Researcher: An arginine stands out from a helix of our target, a winged helix-turn-helix transcriptional regulator from Acidobacteriota, and the starting antibody Fv surrounds it with tryptophan and aspartate side chains.

The target sequence is: MPTEMTTLADSETMIPPDAGENVYDDGHLRVEHDNYYVSLDGRTLKLPRKEFLILSRLARNPDRIVPAEDIWLHAWGSRAPFNAESLHVHIYRLRQRLGPAGLRIETMINVGYRLMAPARGGNAASGHEG

The starting design is: VH: QVQLVQSGAEVKKPGASVKVSCKASGYTFTGYLMHWVRQAPGQGLEWMGWIYPGDGDTNYAQKVQGRVTMTADTSTSTAYMDLRSLRSDDTAVYYCARAYGDIPMLVWGQGTTVTVSS VL: DIVMTQTPLSLSVTPGQPASISCKSSQSLLRSSNSNSLYWYLQKPGQPPQLLIYEASKRASGVPDRFSGSGSGTDFTLKISRVEAEDVGIYYCMQDLTLQNTFGQGTKVEIK

Folding the sequences together gives this model.
Amino acid sequence: MPTEMTTLADSETMIPPDAGENVYDDGHLRVEHDNYYVSLDGRTLKLPRKEFLILSRLARNPDRIVPAEDIWLHAWGSRAPFNAESLHVHIYRLRQRLGPAGLRIETMINVGYRLMAPARGGNAASGHEG
Amino acid sequence: QVQLVQSGAEVKKPGASVKVSCKASGYTFTGYLMHWVRQAPGQGLEWMGWIYPGDGDTNYAQKVQGRVTMTADTSTSTAYMDLRSLRSDDTAVYYCARAYGDIPMLVWGQGTTVTVSS
Amino acid sequence: DIVMTQTPLSLSVTPGQPASISCKSSQSLLRSSNSNSLYWYLQKPGQPPQLLIYEASKRASGVPDRFSGSGSGTDFTLKISRVEAEDVGIYYCMQDLTLQNTFGQGTKVEIK
């Protein structure tokens, strides 16, 4: 588990993704990245492979925008040319399969997508207001 | 200009199958979902399912699950809906409709009348 | 499945007068982005359906501004500020929030 980054002066390399966690679990949606496993509220959800890989990529960086080309590379690989419309179709299908959790996949127009983790407790910034 | 042109009317007996075609032009066929919707005489619209021609994935309405097969021929840009074990209540106009972005059914075909009668 | 209930099922309108159609869903259609998975279609006599409104309130390209959609969650309204002869037909609401897309029963609008 990374606790701090190297100093900015030390590297021209990309900051590597945090590879320490195999599991995203927000109390409703659980993704086990290496096991190709997803559950919603404790019930197993079967996803087509592309939809799982998209979700897994988003769930590795919750609350952060993942560029569309990065999602594509993860799900389709480097040999398939990027196709934004096809990615959008897969996001659409994924949202429908995820039900309430799919409501938290946001489109960031001309950039990519973001999985929003649900609020923990009564934080006013993330709370539900009437 | 995006166009969806469907095959002609069909008359079938109960127990037979029907295969309706929907030829697409004016866009990249493999990039968008294609929906199928039917409308029985004097009735409302009933969604039947969709196909993604890019990978052949499908999702069917529960009412027709097990009797319907949706396919796509990317070489001719044509989607197909095959409905088996026809019953008289399958008599309807069948439409194809193409998704665009978050809009599920933006461009519609002209419709294909299927009549199932003894 | 999400049940979509339209009222009224039939509406007879004097030309130039407003019309209002209600659509209620059995579950909330609201996404986290504050958009609703709710669409309005018009089927004119002898024609396939055409999109009027998407995401509850956005007019499709080419749709006159006398059409407006409103509502959120489970309660939605389509309004026509001044009904014209070309507006005759059957209006449907539809949801695509779940894998089982569903339409309302339709509301027939006629000129009296």
């Amino acid at each position: 588990m990374p606790t701090e980054m190297t100093t900015l002066a030390d590297s021209e390399t990309m900051i590597p993704p945090d590879a320490g966690e195999n599991v995203y679990d927000d109390g409703h949606l659980r993704v086990e990245h290496d096991n190709y496993y997803v559950s919603l509220d404790g019930r197993t959800l079967k996803l087509p492979r592309k939809e799982f890989l998209i979700l897994s990529r988003l769930a590795r960086n919750p609350d952060r925008i993942v560029p569309a080309e990065d999602i594509w590379l993860h799900a389709w690989g480097s040999r398939a040319p990027f196709n934004a419309e096809s990615l959008h179709v897969h996001i659409y299908r994924l949202r429908q399969r995820l039900g309430p959790a799919g409501l938290r996949i946001e489109t960031m127009i001309n950039v990519g997508y973001r999985l929003m983790a649900p609020a923990r407790g009564g934080n006013a910034a993330s709370g539900h207001e009437g | 200009q995006v166009q969806l042109v469907q095959s002609g009317a069909e008359v079938k007996k109960p127990g037979a199958s029907v295969k309706v075609s929907c030829k697409a032009s004016g866009y990249t066929f493999t990039g968008y979902l294609m929906h199928w919707v039917r409308q029985a005489p004097g009735q409302g619209l009933e969604w039947m399912g969709w196909i993604y021609p890019g990978d052949g994935d499908t999702n069917y309405a529960q009412k027709v699950q097990g009797r319907v097969t949706m396919t796509a021929d990317t070489s001719t840009s044509t989607a197909y809906m095959d409905l088996r074990s026809l019953r008289s209540d399958d008599t309807a106009v069948y439409y194809c409709a193409r998704a665009y972005g978050d809009i599920p059914m933006l461009v519609w075909g002209q419709g294909t009348t299927v009549t199932v009668s003894s | 499945d999400i049940v979509m209930t339209q009222t009224p099922l039939s509406l007879s309108v004097t030309p130039g007068q407003p019309a209002s159609i209600s659509c209620k869903s059995s579950q909330s259609l609201l996404r986290s982005s504050n958009s609703n998975s709710l669409y309005w279609y018009l089927q004119k006599p002898g024609q396939p359906p055409q999109l009027l409104i998407y995401e509850a309130s956005k007019r499709a390209s080419g749709v006159p501004d006398r059409f407006s959609g409103s509502g959120s969650g489970t309660d939605f309204t389509l309004k026509i500020s001044r009904v014209e002869a070309e507006d005759v037909g059957i209006y449907y609401c539809m949801q695509d929030l779940t894998l089982q897309n569903t339409f309302g029963q339709g509301t027939k609008v006629e000129i009296k």

How should I read the comparisons?

Modeller: Every structure and binding outcome here is computed, and none is measured. H: and L: mark the antibody's heavy and light chains, and target residues, such as that arginine, Arg93, have no prefix. Numbering runs sequentially along each chain. Each variant is built on the running best and compared with it.

Researcher: In CDR-H3, H:Gly101 hydrogen-bonds through its backbone to His88 on the target helix. What does H:Gly101Arg do?

Modeller: Predicted affinity rises, and this variant becomes the running best. The arginine rests against His88 in place of the backbone bond. Its long side chain probably covers surface that glycine leaves bare.

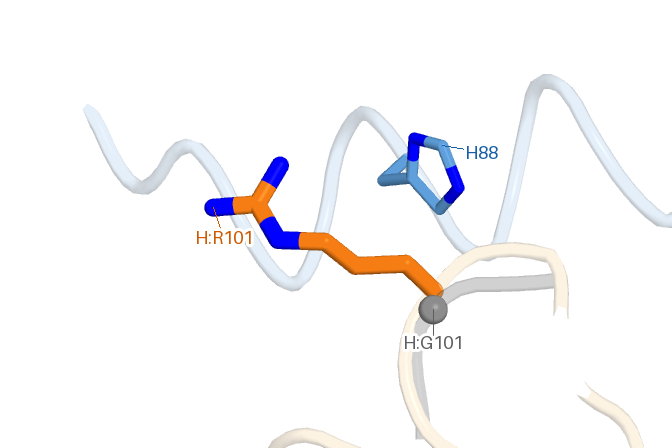
H:Gly101Arg beside His88, with the old side chain gray, the new one orange and target residues blue. Here and below, any dashes link polar atoms that lie close in one sampled model; the discussion ignores those that don't recur across predictions.

Researcher: H:Asp55 in CDR-H2 forms a salt bridge with Arg93. How does H:Asp55Glu compare?

Modeller: It brings a predicted loss, so aspartate stays. Glutamate still pairs with Arg93 and adds a hydrogen bond to His90, so the contacts alone don't explain the result. The longer, more flexible side chain may cost more to hold in place.

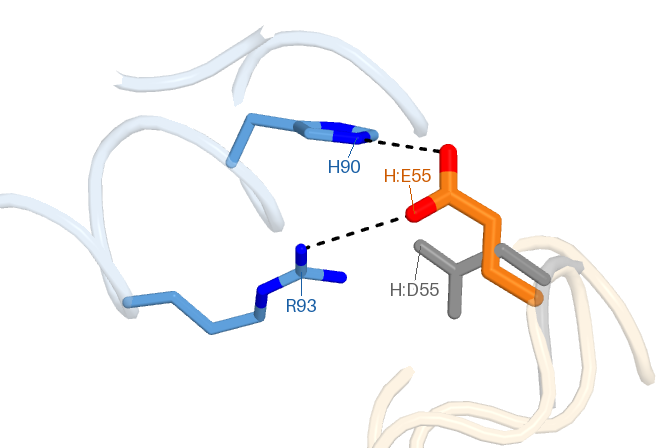
H:Asp55Glu with the target's His90 and Arg93.

Researcher: L:Arg31 in CDR-L1 lies near Arg95, another positive charge, and touches Leu103 in the starting design. What about L:Arg31Tyr?

Modeller: Predicted affinity falls sharply, and the substitution is dropped. The antibody has no reliable placement on the target, so I can't assign contacts to the tyrosine. Its bulky ring may be hard to accommodate.

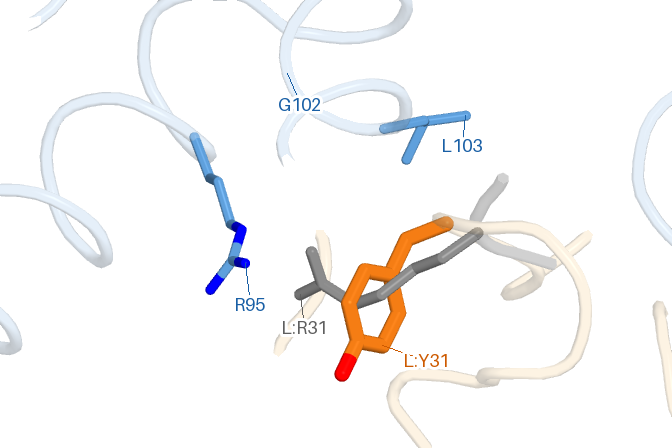
L:Arg31Tyr with the target's Arg95, Gly102 and Leu103.

Researcher: And L:Arg31Gln, putting a slimmer neutral side chain in place of that charge near Arg95?

Modeller: That is also a large predicted loss, and arginine stays. The binding arrangement is again uncertain. Ring bulk can't account for both results, and removing the like charge is evidently not enough to help.

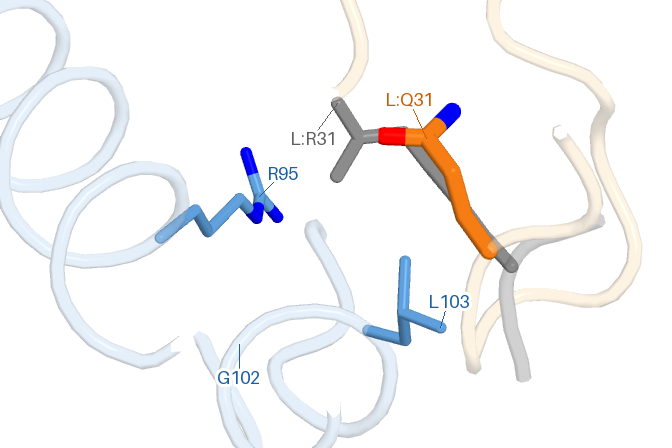
L:Arg31Gln laid onto the earlier design's pose, with Arg95, Gly102 and Leu103.

Researcher: How does L:Arg31His fare at the same spot beside Arg95?

Modeller: Predicted affinity is about the same, so the running best stands. Histidine lies against Leu103 and, being mostly neutral, should ease any repulsion from Arg95, yet no net benefit appears.

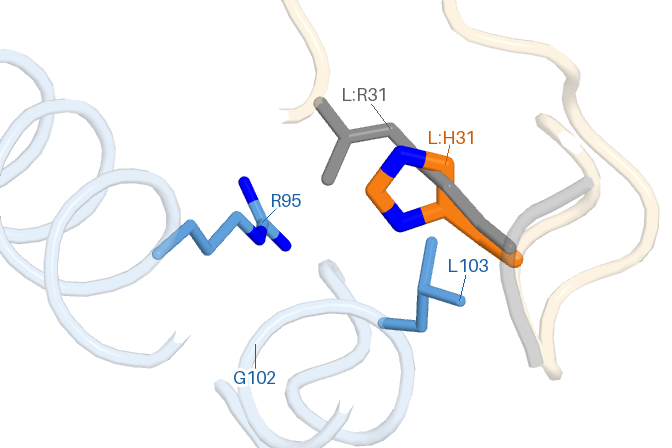
L:Arg31His near the target's Arg95, Gly102 and Leu103.

Researcher: L:Arg31Gly takes away the side chain near Arg95 altogether. What follows?

Modeller: There is little predicted change, and L:Arg31 is carried forward. Glycine only grazes Leu103, which suggests that arginine contributes little overall in this design. The contacts don't explain why glycine and histidine are tolerated while glutamine and tyrosine are not.

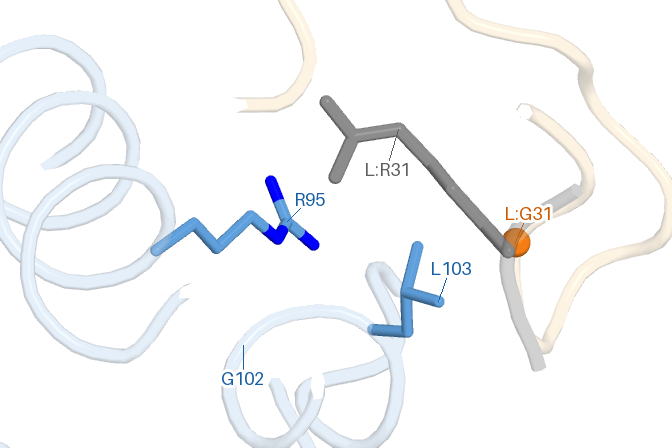
L:Arg31Gly shown with Arg95, Gly102 and Leu103.

Researcher: In CDR-L3, L:Thr98 uses its backbone to hydrogen-bond to Gln96. What happens with L:Thr98Gly?

Modeller: Predicted affinity falls, and threonine is kept. No dependable pose emerges. Glycine has the backbone atoms for that bond, but its flexibility may loosen the loop that positions them.

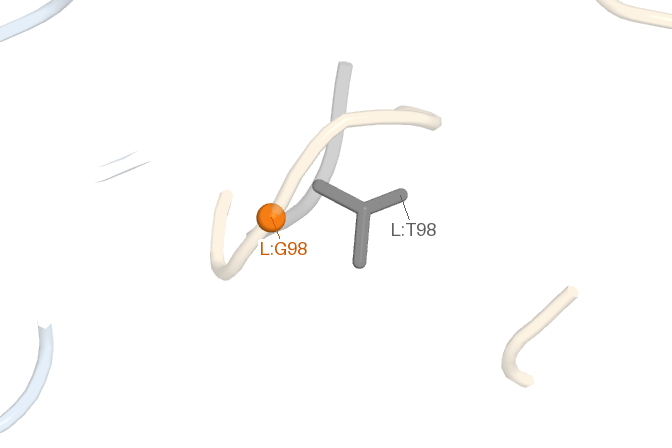
L:Thr98Gly, with no target residue close enough to be drawn.

Researcher: H:Tyr52 in CDR-H2 hydrogen-bonds to Ser86 and lies against Val89 and His90. What is the result of H:Tyr52Pro?

Modeller: A large predicted loss, so tyrosine remains. The complex is too uncertain to read contacts from. Proline has neither the aromatic face to cover this stretch of helix nor a hydroxyl for Ser86, and it may also distort the loop.

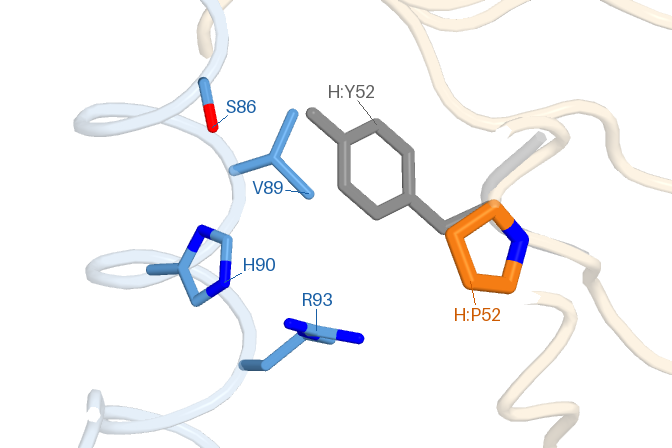
H:Tyr52Pro laid onto the earlier design's pose, with Ser86, Val89, His90 and Arg93.

Researcher: L:Asp96 in CDR-L3 sits against Tyr92 and hydrogen-bonds to it, while its backbone bonds to the target's Gln96. What about L:Asp96Gly?

Modeller: Predicted affinity falls steeply, and the aspartate stays. This variant has no trustworthy placement either. A carboxylate is a good acceptor for a tyrosine hydroxyl, so glycine probably gives up a polar anchor while making the loop more mobile.

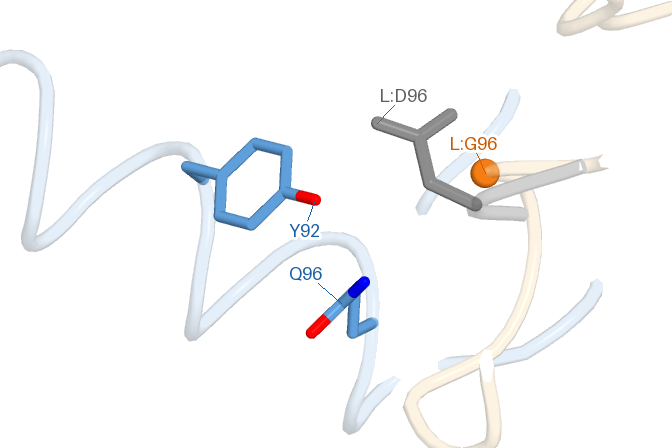
L:Asp96Gly laid onto the earlier design's pose, with the target's Tyr92 and Gln96.

Researcher: H:Gly31 in CDR-H1 just brushes Glu85 and Val89. How does H:Gly31Ser turn out?

Modeller: It gives a predicted gain and joins H:Gly101Arg in the running best. Serine lightly touches Asn83 and Ser86 as well as Glu85 and Val89. These faint contacts offer no firm explanation, though a small polar side chain may fit the start of the helix better or steady its own loop.

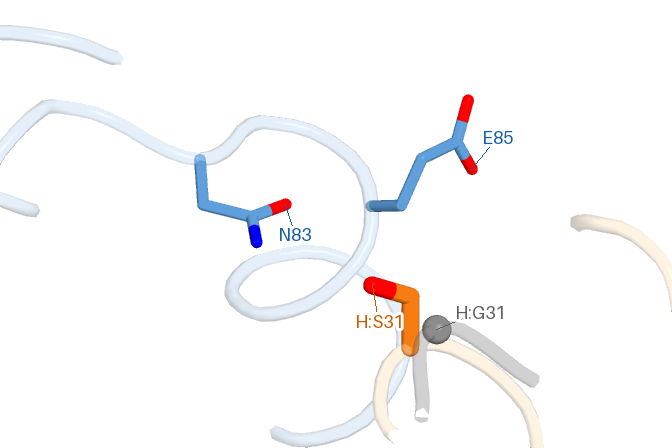
H:Gly31Ser with the target's Asn83 and Glu85.

Researcher: Back at the salt bridge between H:Asp55 and Arg93, what does H:Asp55Gln do?

Modeller: The predicted loss is large, and aspartate is retained. No convincing bound arrangement appears. Glutamine has roughly glutamate's length without its charge, so the two variants together suggest that both a short reach and a negative charge matter here, although their backgrounds differ at H:31.

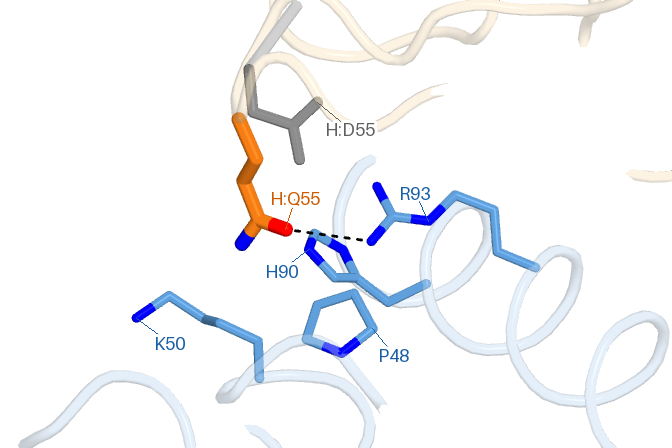
H:Asp55Gln with the target's Pro48, Lys50, His90 and Arg93.

Researcher: L:Leu97 in CDR-L3 rests on Leu103. What comes of L:Leu97Phe?

Modeller: Predicted affinity rises, making this the running best. The phenylalanine settles against Gly99 and Pro100. Elsewhere, L:Arg31 now lies along Arg95 and L:Ser33 hydrogen-bonds to Glu106, while L:Ser32 loses its bonds to the Leu103 backbone and H:Asp57 loses its salt bridge with Arg97. An aromatic face plausibly suits the exposed backbone of glycine and the ring of proline, but the wider rearrangement may contribute too.

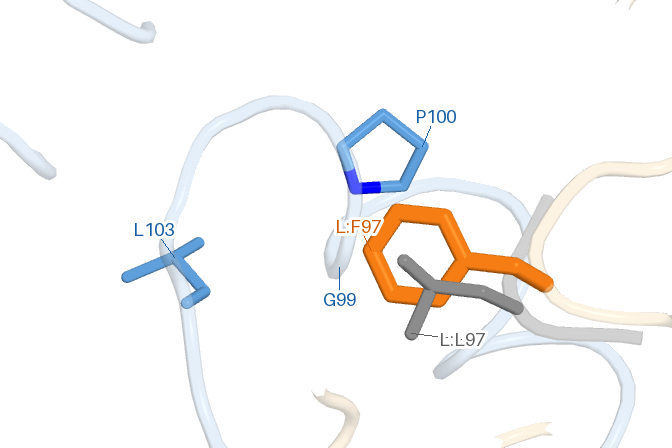
L:Leu97Phe with the target's Gly99, Pro100 and Leu103.

Researcher: Nearby, L:Leu99 leans on Gln96. How does L:Leu99Glu compare?

Modeller: Predicted affinity falls a long way, so leucine stays. Glutamate touches Gln96 and Arg97 and forms a salt bridge with the latter, and H:Tyr52 regains contact with His90. However, L:Phe97 comes off Pro100 and L:Arg31 off Arg95. The new charge pair may not repay the disturbed packing and the cost of stripping water from a carboxylate.

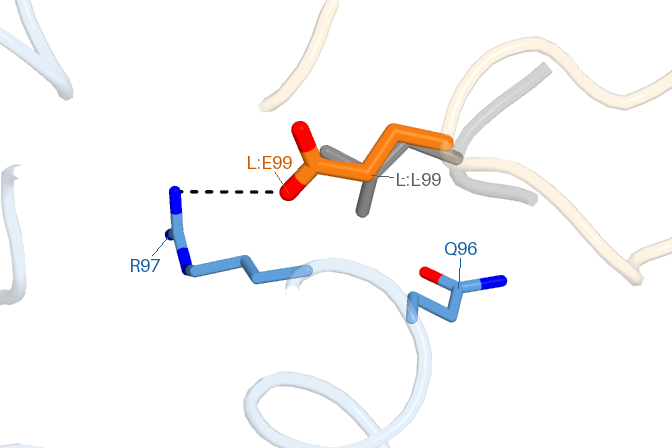
L:Leu99Glu with the target's Gln96 and Arg97.

Researcher: L:Leu30 in CDR-L1 makes only glancing contact with Arg104, in a target loop. What about L:Leu30Asp?

Modeller: Predicted affinity holds roughly level, and the running best is unchanged. Aspartate finds no lasting partner on the target, and the contacts of L:Arg31 with Arg95 and L:Ser33 with Glu106 disappear. That suggests those contacts count for little, and that a nearby opposite charge doesn't ensure a salt bridge.

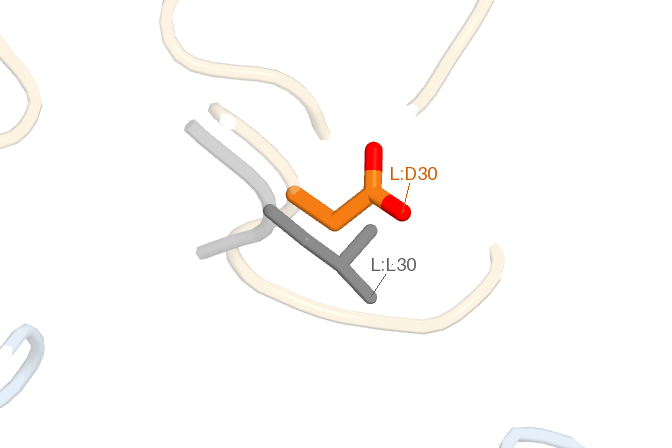
L:Leu30Asp, with no target residue near enough to be drawn.

Researcher: Which design comes out best overall?

Modeller: The one carrying H:Gly101Arg, H:Gly31Ser and L:Leu97Phe. It shows a large predicted gain over the start, with moderate confidence in the modelled interface. In this complex, H:Arg101 also forms a salt bridge with Glu85, and H:Asp102 forms one with Arg95.

Its sequence is: VH: QVQLVQSGAEVKKPGASVKVSCKASGYTFTSYLMHWVRQAPGQGLEWMGWIYPGDGDTNYAQKVQGRVTMTADTSTSTAYMDLRSLRSDDTAVYYCARAYRDIPMLVWGQGTTVTVSS VL: DIVMTQTPLSLSVTPGQPASISCKSSQSLLRSSNSNSLYWYLQKPGQPPQLLIYEASKRASGVPDRFSGSGSGTDFTLKISRVEAEDVGIYYCMQDFTLQNTFGQGTKVEIK

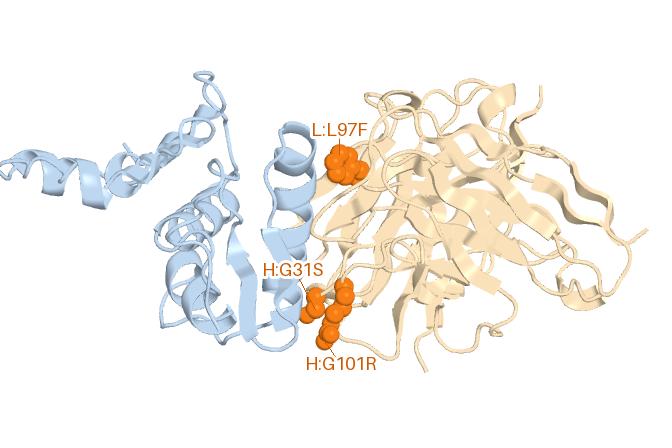
The whole final complex, with the target pale blue, the binder pale orange and the side chains that differ from the start as orange spheres.

Researcher: What does this target want from a binder?

Modeller: The predictions favor covering the helical surface from Glu85 to Pro100 with close packing and well-placed charges. On the heavy chain, that means a short acid at H:55 for Arg93, tyrosine at H:52 over Ser86 and Val89, arginine at H:101 beside His88 and Glu85, and a small polar serine at H:31. H:Tyr32, H:Leu33, H:Trp50, H:Asp57 and H:Asp102 also line the interface, though no variant tests them.

On the light chain, they favor aspartate at L:96 for Tyr92, an aromatic ring at L:97 over Gly99 and Pro100, and threonine at L:98 and leucine at L:99 against Gln96. CDR-L1 offers no predicted gain from the substitutions tried. The predictions weigh against glycine at L:96 or L:98, proline at H:52, a longer acid or an amide at H:55, tyrosine or glutamine at L:31, and glutamate at L:99, even though it adds a salt bridge.